How does a binder grip a surface where oily rings sit side by side with charged and polar groups? It has to cover the rings while leaving the polar groups with partners. That is the problem at this site on inosine/xanthosine triphosphatase from Bacillota, and the binder facing it is a nanobody. Every structure and binding effect described here is computed, and none is measured.

The target sequence: MRVGIATDSAEKIRGIKSAFSRFFKIDDTEIEFFHQKVNSGVSKQPFNEETYEGAFNRVNTLIEKSEKADFFISCEAGIEELFGKYFNVQVICIFDFQKQRYLWSKSSGWQIPSADIEIIRNSDLDDYLRKKGITCAEDLLGADYSRAESIAQATEFALASQKLY

The starting nanobody: EVQLQASGGGFVQPGGSLRLSCAASGSLSRFLRMGWFRQAPGKEREFVSAISLSSSGKSYYADSVKGRFTISRDNSKNTVYLQMNSLRAEDTATYYCAPFGLSPAGVEYDYWGQGTQVTVSS

Folding the sequences together gives this model.
């Protein structure tokens, strides 16, 4: 099995590798992973549909640039809004090459204060959090939280959705 | 809106050749790839070949047809071709062309059209 990852983020790569190993029940040393940073073609801080467009663009760019793989995956960080409530999200886009199908999922998110959204639009969520003294997800969510595991879970959910087709 | 018409099917003996055409009656500018798929009676539709609509023109093939089938594109006629050589009985199916990579918003439902029948029999 060969899997292409459309990012160089170590945390995203760890989460994705863990997900493929657990979902397919294959040791991750027996799965050939490769990764490459690719442009999203969207804002540095995407909102709503733009986050999905970014994830989609990254997967498709990797397909064009790389050799054949069984799966291509991206993870795009963004913000979602509904009824004036804002949440961070990691959007997963997987292309299953044999099935020629895109599979989608998203992580759990936490609420962002609505009053601070315009600051974040003019910058990004990471910069906003850093200025509040929050440098990792564990600072906000506690020592038992892992961003890599959150990404791994979302990745497994995207893979599982193939069973519904 | 884009409409696709697949044509060029027929009856052929094992080892024979056919050339399929997929003519588009609309702009393909938003799509990333054009693909050929096939479905035999009682089987799931399966991927055959695809071609990138970018300047790269990169071609993709299912393992079962690699080396025997060649996908190509005529930009001036807005048409994609599938040259099928060394045909085998297991290539018998209805062949469909479809665009994909339209956008994340619209990818859950494909336009398949009627397809074109390919029958390989001695």
């Amino acid at each position: 099995m060969r899997v292409g990852i459309a990012t160089d983020s170590a945390e995203k790569i760890r989460g994705i590798k863990s997900a493929f190993s657990r979902f397919f029940k294959i040791d991750d040393t027996e799965i050939e992973f490769f990764h490459q940073k690719v442009n999203s073609g969207v804002s540095k801080q995407p909102f709503n549909e733009e986050t999905y467009e970014g994830a989609f663009n990254r997967v498709n760019t990797l397909i064009e640039k790389s050799e054949k793989a069984d799966f291509f995956i991206s993870c795009e960080a963004g913000i979602e809004e509904l009824f004036g409530k804002y949440f961070n999200v990691q959007v997963i886009c997987i292309f299953d090459f044999q099935k020629q199908r895109y599979l989608w999922s998203k992580s759990s998110g936490w609420q962002i204060p609505s009053a601070d959204i315009e600051i974040i639009r003019n910058s990004d969520l990471d910069d906003y959090l850093r200025k509040k003294g929050i440098t990792c997800a564990e600072d906000l969510l506690g020592a038992d939280y892992s961003r890599a595991e959150s990404i791994a879970q979302a990745t497994e959910f995207a893979l599982a959705s193939q069973k519904l087709y | 809106e884009v409409q696709l018409q697949a044509s060029g099917g027929g009856f052929v003996q094992p080892g024979g050749s056919l050339r399929l055409s997929c003519a588009a009656s609309g702009s393909l500018s938003r799509f990333l790839r054009m693909g050929w798929f096939r479905q035999a009676p009682g089987k799931e539709r399966e991927f055959v070949s695809a071609i990138s609509l970018s300047s790269s023109g990169k071609s993709y093939y299912a393992d079962s047809v690699k080396g025997r089938f060649t996908i190509s594109r005529d930009n001036s006629k807005n048409t994609v071709y599938l040259q099928m050589n060394s045909l085998r009985a297991e290539d018998t199916a209805t062949y469909y062309c479809a665009p994909f990579g339209l956008s994340p918003a619209g990818v859950e439902y494909d336009y398949w059209g009627q397809g074109t029948q390919v029958t390989v029999s001695s």

Residues are numbered sequentially along each chain, with no antibody numbering scheme. Changes are always in the binder, and each candidate is compared with the baseline, the best design so far.

Q: Does the K58R/P104S candidate hold on to the target more tightly in the prediction?

A: Seemingly not; its predicted grip loosens greatly. In the baseline, the binder's K58 in CDR2 hydrogen-bonds to the backbone of target I63 and S66, while its P104 in CDR3 rests against target F56 and W104. The candidate has no reliable bound structure. Arginine keeps the charge but reshapes the tip, and serine gives up proline's rigid, nonpolar ring, so either could be responsible.

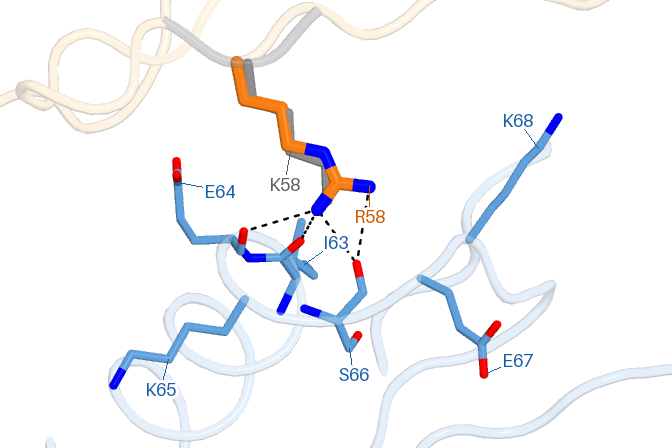
K58R near target I63, E64 and S66, with the old side chain gray, the new one orange and target residues blue. Dashes in these pictures mark polar contacts in a single prediction; the discussion ignores those that don't recur across predictions.

Q: Does S55G/S103N give better predicted affinity than the baseline has?

A: No, about equal, so the baseline stays. Binder position 55 in CDR2 makes no lasting contact as serine or glycine, and position 103 in CDR3 only grazes target F56 as serine or asparagine. The binder's framework Y60 gains a hydrogen bond to target E64, with no evident benefit overall.

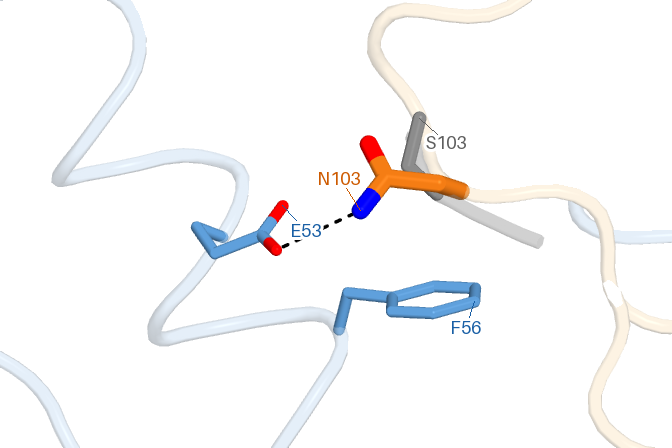
S103N beside target E53 and F56.

Q: If the binder carried S56Y/P104S, would its modelled binding get stronger?

A: No, it would weaken sharply. The binder's S56 in CDR2 normally hydrogen-bonds to E64 on a target helix. Tyrosine also has a hydroxyl, but holds it much farther out on a bulky ring. With the binder's P104 ring gone too, the candidate finds no convincing placement.

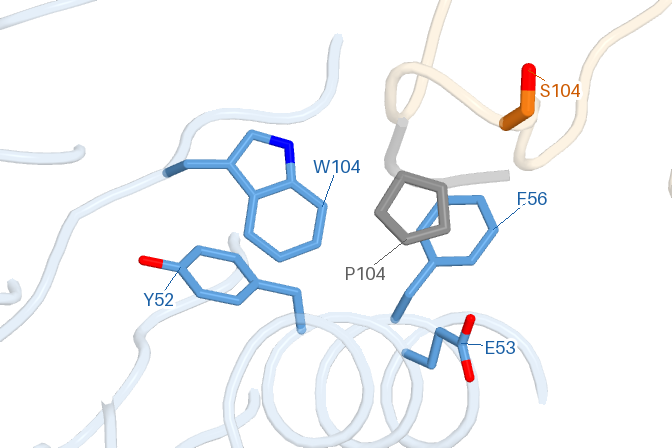
P104S overlaid on the baseline pose, near target F56 and W104.

Q: Is the R33K/S52G candidate expected to bind less well than the baseline?

A: Yes, far less well. The binder's R33 in CDR1 hydrogen-bonds to target N60 and Y102, and its S52 in CDR2 to target E64. No dependable complex emerges after the changes. Lysine lacks arginine's broad fan of hydrogen-bond donors and glycine has no hydroxyl, so both polar attachments may suffer.

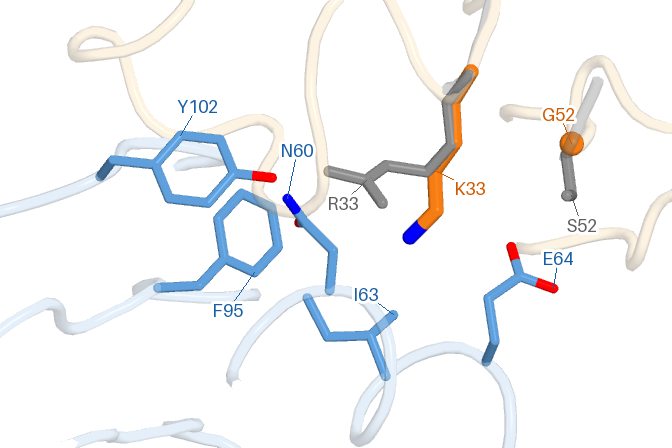
R33K/S52G overlaid on the baseline pose, with target N60, E64 and Y102.

Q: Is R33L/G101F a predicted gain in affinity?

A: No, it reduces predicted affinity greatly, and the binding position becomes uncertain. Leucine cannot make the hydrogen bonds of the binder's R33. Its G101 in CDR3 lies just within reach of target F56 and Y102, where phenylalanine might add ring packing. However, glycine may be there because space is tight or the loop needs an unusual bend.

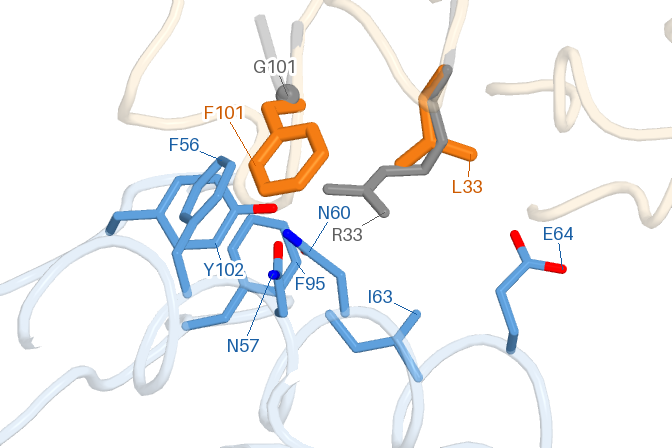
R33L/G101F overlaid on the baseline pose, among target F56, N60 and Y102.

Q: Does the modelled S52R/G101I candidate hold the target more tightly?

A: Seemingly not; its grip is much looser, with no settled arrangement on the target. Arginine at binder position 52 could in principle pair with target E64, but it is far longer than the serine that already reaches that carboxylate. Isoleucine puts branched bulk at binder position 101. Crowding at either place is plausible.

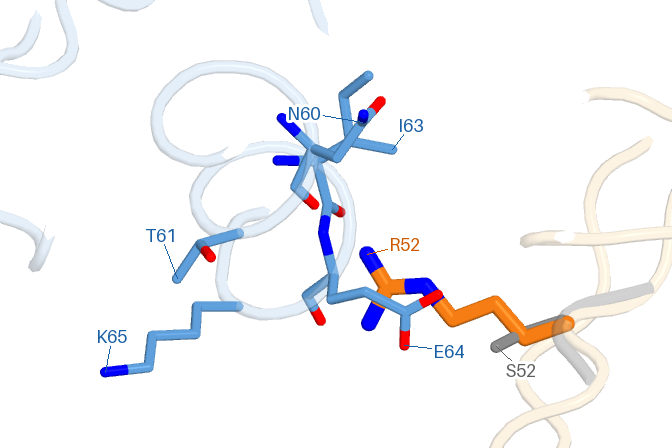
S52R overlaid on the baseline pose, near target N60, I63 and E64.

Q: Does S52H/S54W give this binder better computed affinity?

A: No, poorer affinity. The binder's H52 leans against target E64 where serine made a hydrogen bond. Its S54 in CDR2 only brushed E64, and W54 makes no steady contact at all. Binder S55 picks up a hydrogen bond to E64, but binder K58 loses its bond to the target I63 backbone. The larger rings appear to disturb the loop's polar contacts while offering little in return.

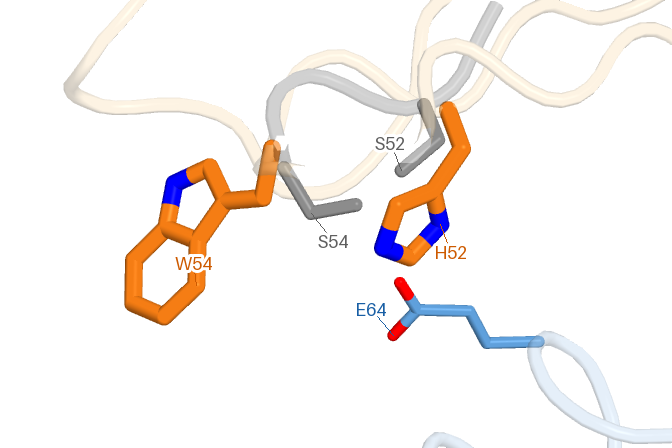
S52H/S54W beside target E64.

Q: If the binder carried S56R/P104I, would its predicted binding strengthen?

A: No, it would become much weaker, and no trustworthy pose shows the new contacts. Arginine at binder position 56 complements the charge of target E64, yet may overshoot the spot serine reaches. Isoleucine keeps binder position 104 nonpolar beside target F56 and W104, but cannot constrain the backbone as proline does.

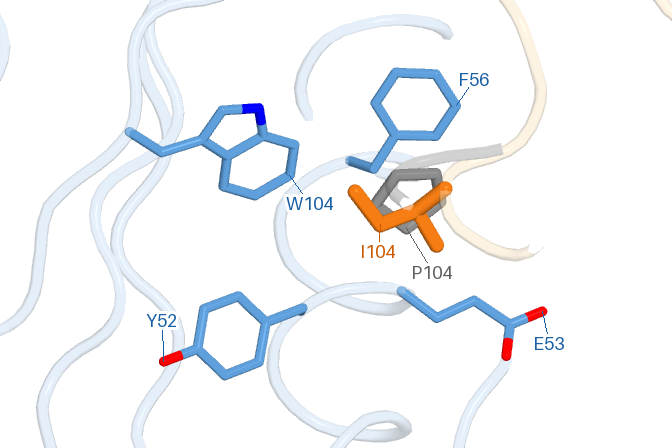
P104I near target Y52, F56 and W104.

Q: Would the S56R/P104N candidate bind less well than the baseline in the model?

A: Yes, by a wide margin, with no clear way of docking. The binder again loses the S56 hydroxyl that meets target E64, and now offers a polar amide to the rings of target F56 and W104. Oily and polar replacements for the proline fare alike, although the shared S56R could mask any difference.

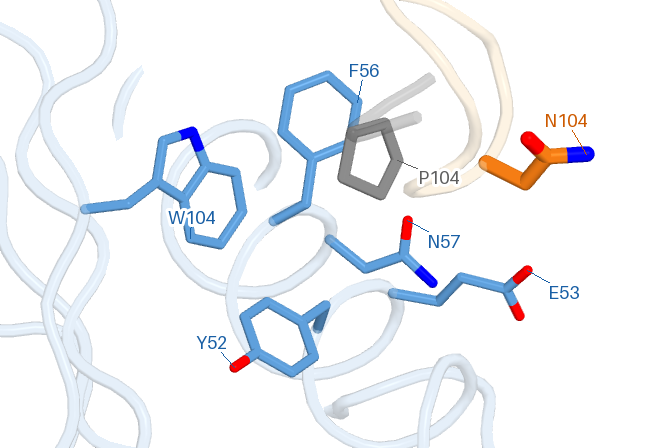
P104N overlaid on the baseline pose, near target F56 and W104.

Q: Do the changes R33Y/F100N raise the expected affinity?

A: No, they lower it steeply and leave the complex ill defined. Tyrosine at binder position 33 drops the charge and flexibility of the arginine that reaches target N60 and Y102. The binder's F100 in CDR3 lies against Q100 on a target strand, and asparagine offers less nonpolar surface for that packing. Their separate effects are unknown.

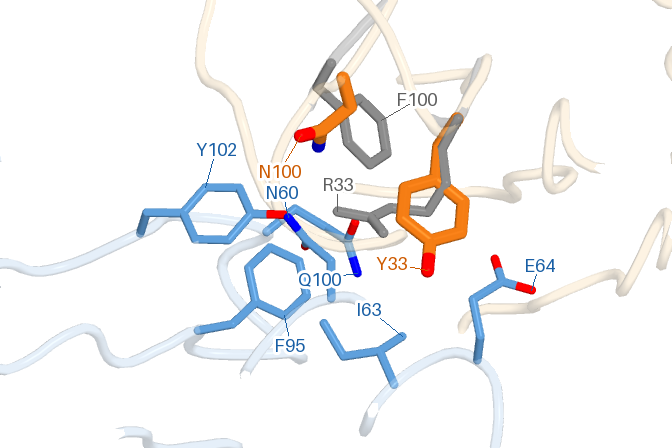
R33Y/F100N overlaid on the baseline pose, with target N60, F95, Q100 and Y102.

Q: Does the R33K/P104R candidate have a tighter predicted hold on the target?

A: Seemingly not; its hold is far weaker, with no credible bound position. Lysine preserves the charge of the binder's R33 but perhaps not its hydrogen-bond geometry. Arginine can lie against aromatic rings such as target F56 and W104, but it is a long, flexible substitute for the binder's compact P104.

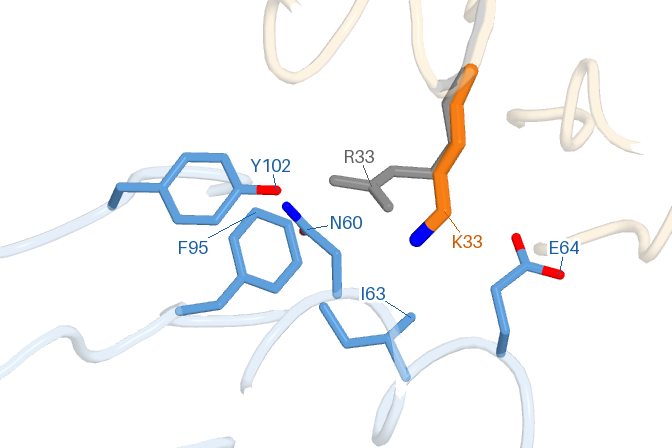
R33K overlaid on the baseline pose, near target N60, I63 and Y102.

Q: Does S54Y/P104E give better modelled affinity than the baseline has?

A: No, much poorer, and the placement is unresolved. Tyrosine adds bulk at binder position 54, on the fringe of target E64. Glutamate at binder position 104 brings negative charge to an aromatic patch with target E53 nearby. Repulsion is possible, though neutral and positive replacements also appear in poor candidates, which makes loss of the proline a simpler guess.

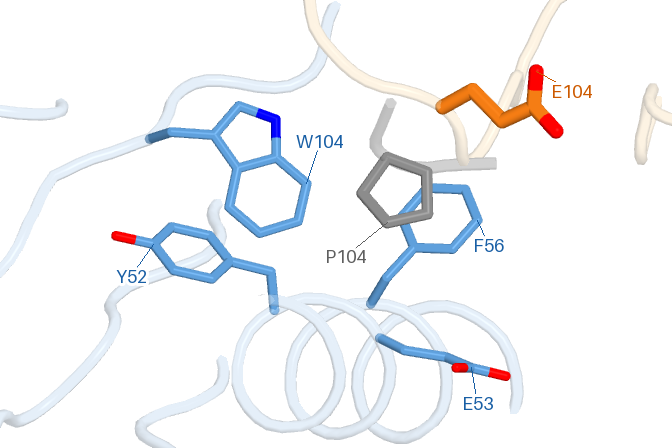
P104E near target E53, F56 and W104.

Q: If the binder carried R33L/S103N, would its computed binding get stronger?

A: No, it would weaken drastically, leaving no believable pose. The binder's S103 only skims target F56, and S103N is tolerated alongside S55G. Suspicion therefore falls on R33L, which removes the groups that hydrogen-bond to target N60 and Y102.

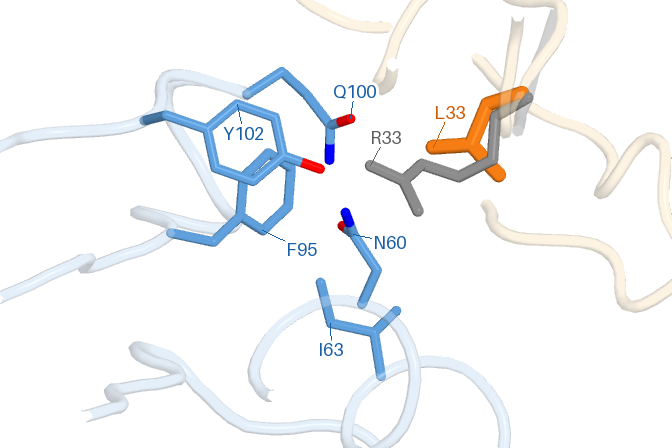
R33L overlaid on the baseline pose, near target N60 and Y102.

Q: Would the F100V/S103N candidate be predicted to bind less well than the baseline?

A: No, it is predicted to bind better, and it becomes the new baseline. The binder's F100 packed against target Q100, whereas V100 meets both Q100 and F95. A compact nonpolar side chain may nestle more closely against the target's strands. Binder N103 still only grazes target F56. The contacts thus point toward valine, but neither change is tested alone.

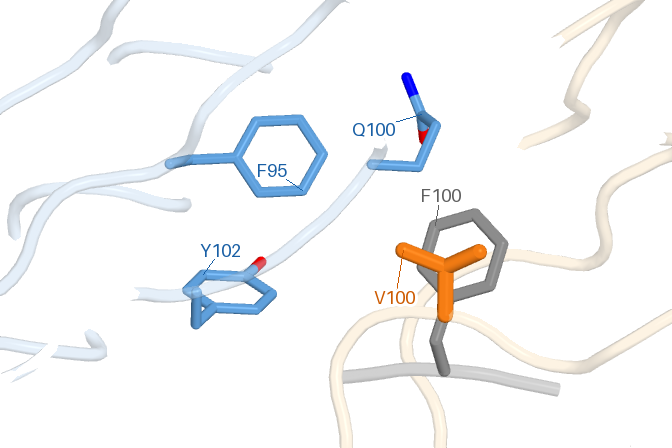
F100V with target F95, Q100 and Y102.

Q: Is L102I/N103Q a predicted gain in affinity over this baseline?

A: Yes, predicted affinity improves greatly, and both changes are kept. The changed CDR3 residues themselves touch little: binder I102 skims target F56 as leucine did, and binder Q103 brushes target N57 as well as F56.

The larger differences lie elsewhere. The binder's A105 now packs against target E53 and hydrogen-bonds to it through its own backbone, and binder R33 gains packing on target I63. Binder P104 no longer rests on target F56 and W104. The pair of changes seems to reseat the loop, though their shares cannot be separated.

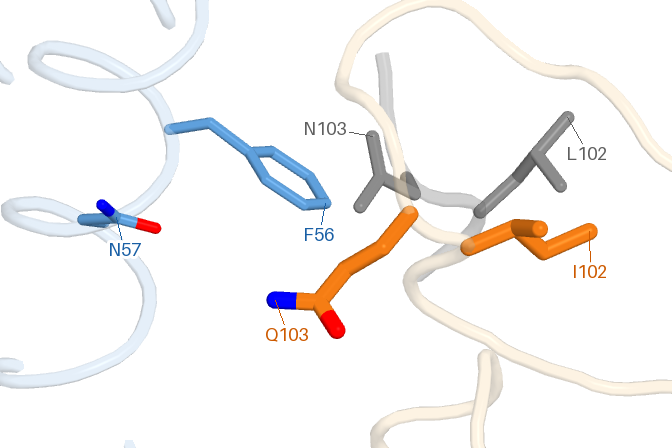
L102I/N103Q beside target F56 and N57.

This candidate is the best overall. It differs from the start by F100V/L102I/S103Q, is predicted to bind far better, and has a confidently modelled interface.

The final sequence: EVQLQASGGGFVQPGGSLRLSCAASGSLSRFLRMGWFRQAPGKEREFVSAISLSSSGKSYYADSVKGRFTISRDNSKNTVYLQMNSLRAEDTATYYCAPVGIQPAGVEYDYWGQGTQVTVSS

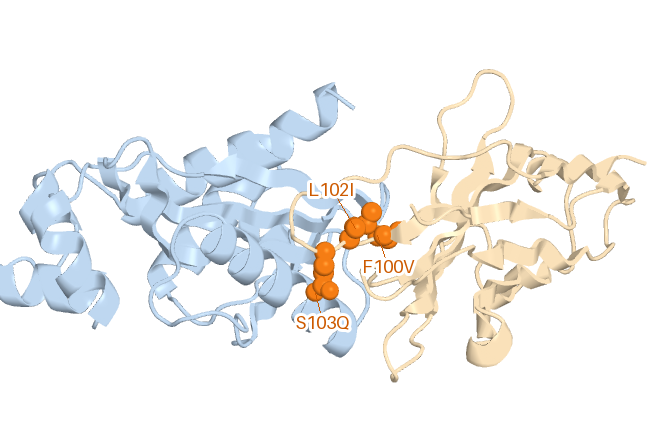
The final complex, with the target pale blue, the binder pale orange and side chains that differ from the start as orange spheres.

What, then, does this target want from a binder? On its aromatic surface, the predictions favor close nonpolar packing. Binder V100 meets target F95 and Q100, and small A105 lies against target Y52, E53, F56 and W104, with a backbone hydrogen bond to E53. Binder L32 covers target F56 and N60. From the framework, aromatic F37, F47 and Y60 together pack against target Q100, F97 and I63.

For the polar groups, the predictions favor donors of suitable reach: binder R33 for target Y102, the short serines at binder positions 52 and 56 for target E64, and binder K58 for the backbone of target I63, E64 and S66. Binder E44 and D63 add salt bridges to target K99 and K68.

They weigh against replacing the binder's R33 or P104, and against adding bulk at its positions 52, 54, 56 or 101, with the caution that all these changes come in pairs. Since P104 loses its packing in the final design, its value may lie in shaping the loop. The predicted gains come from modest CDR3 changes that keep binder positions 100 and 102 nonpolar and position 103 polar.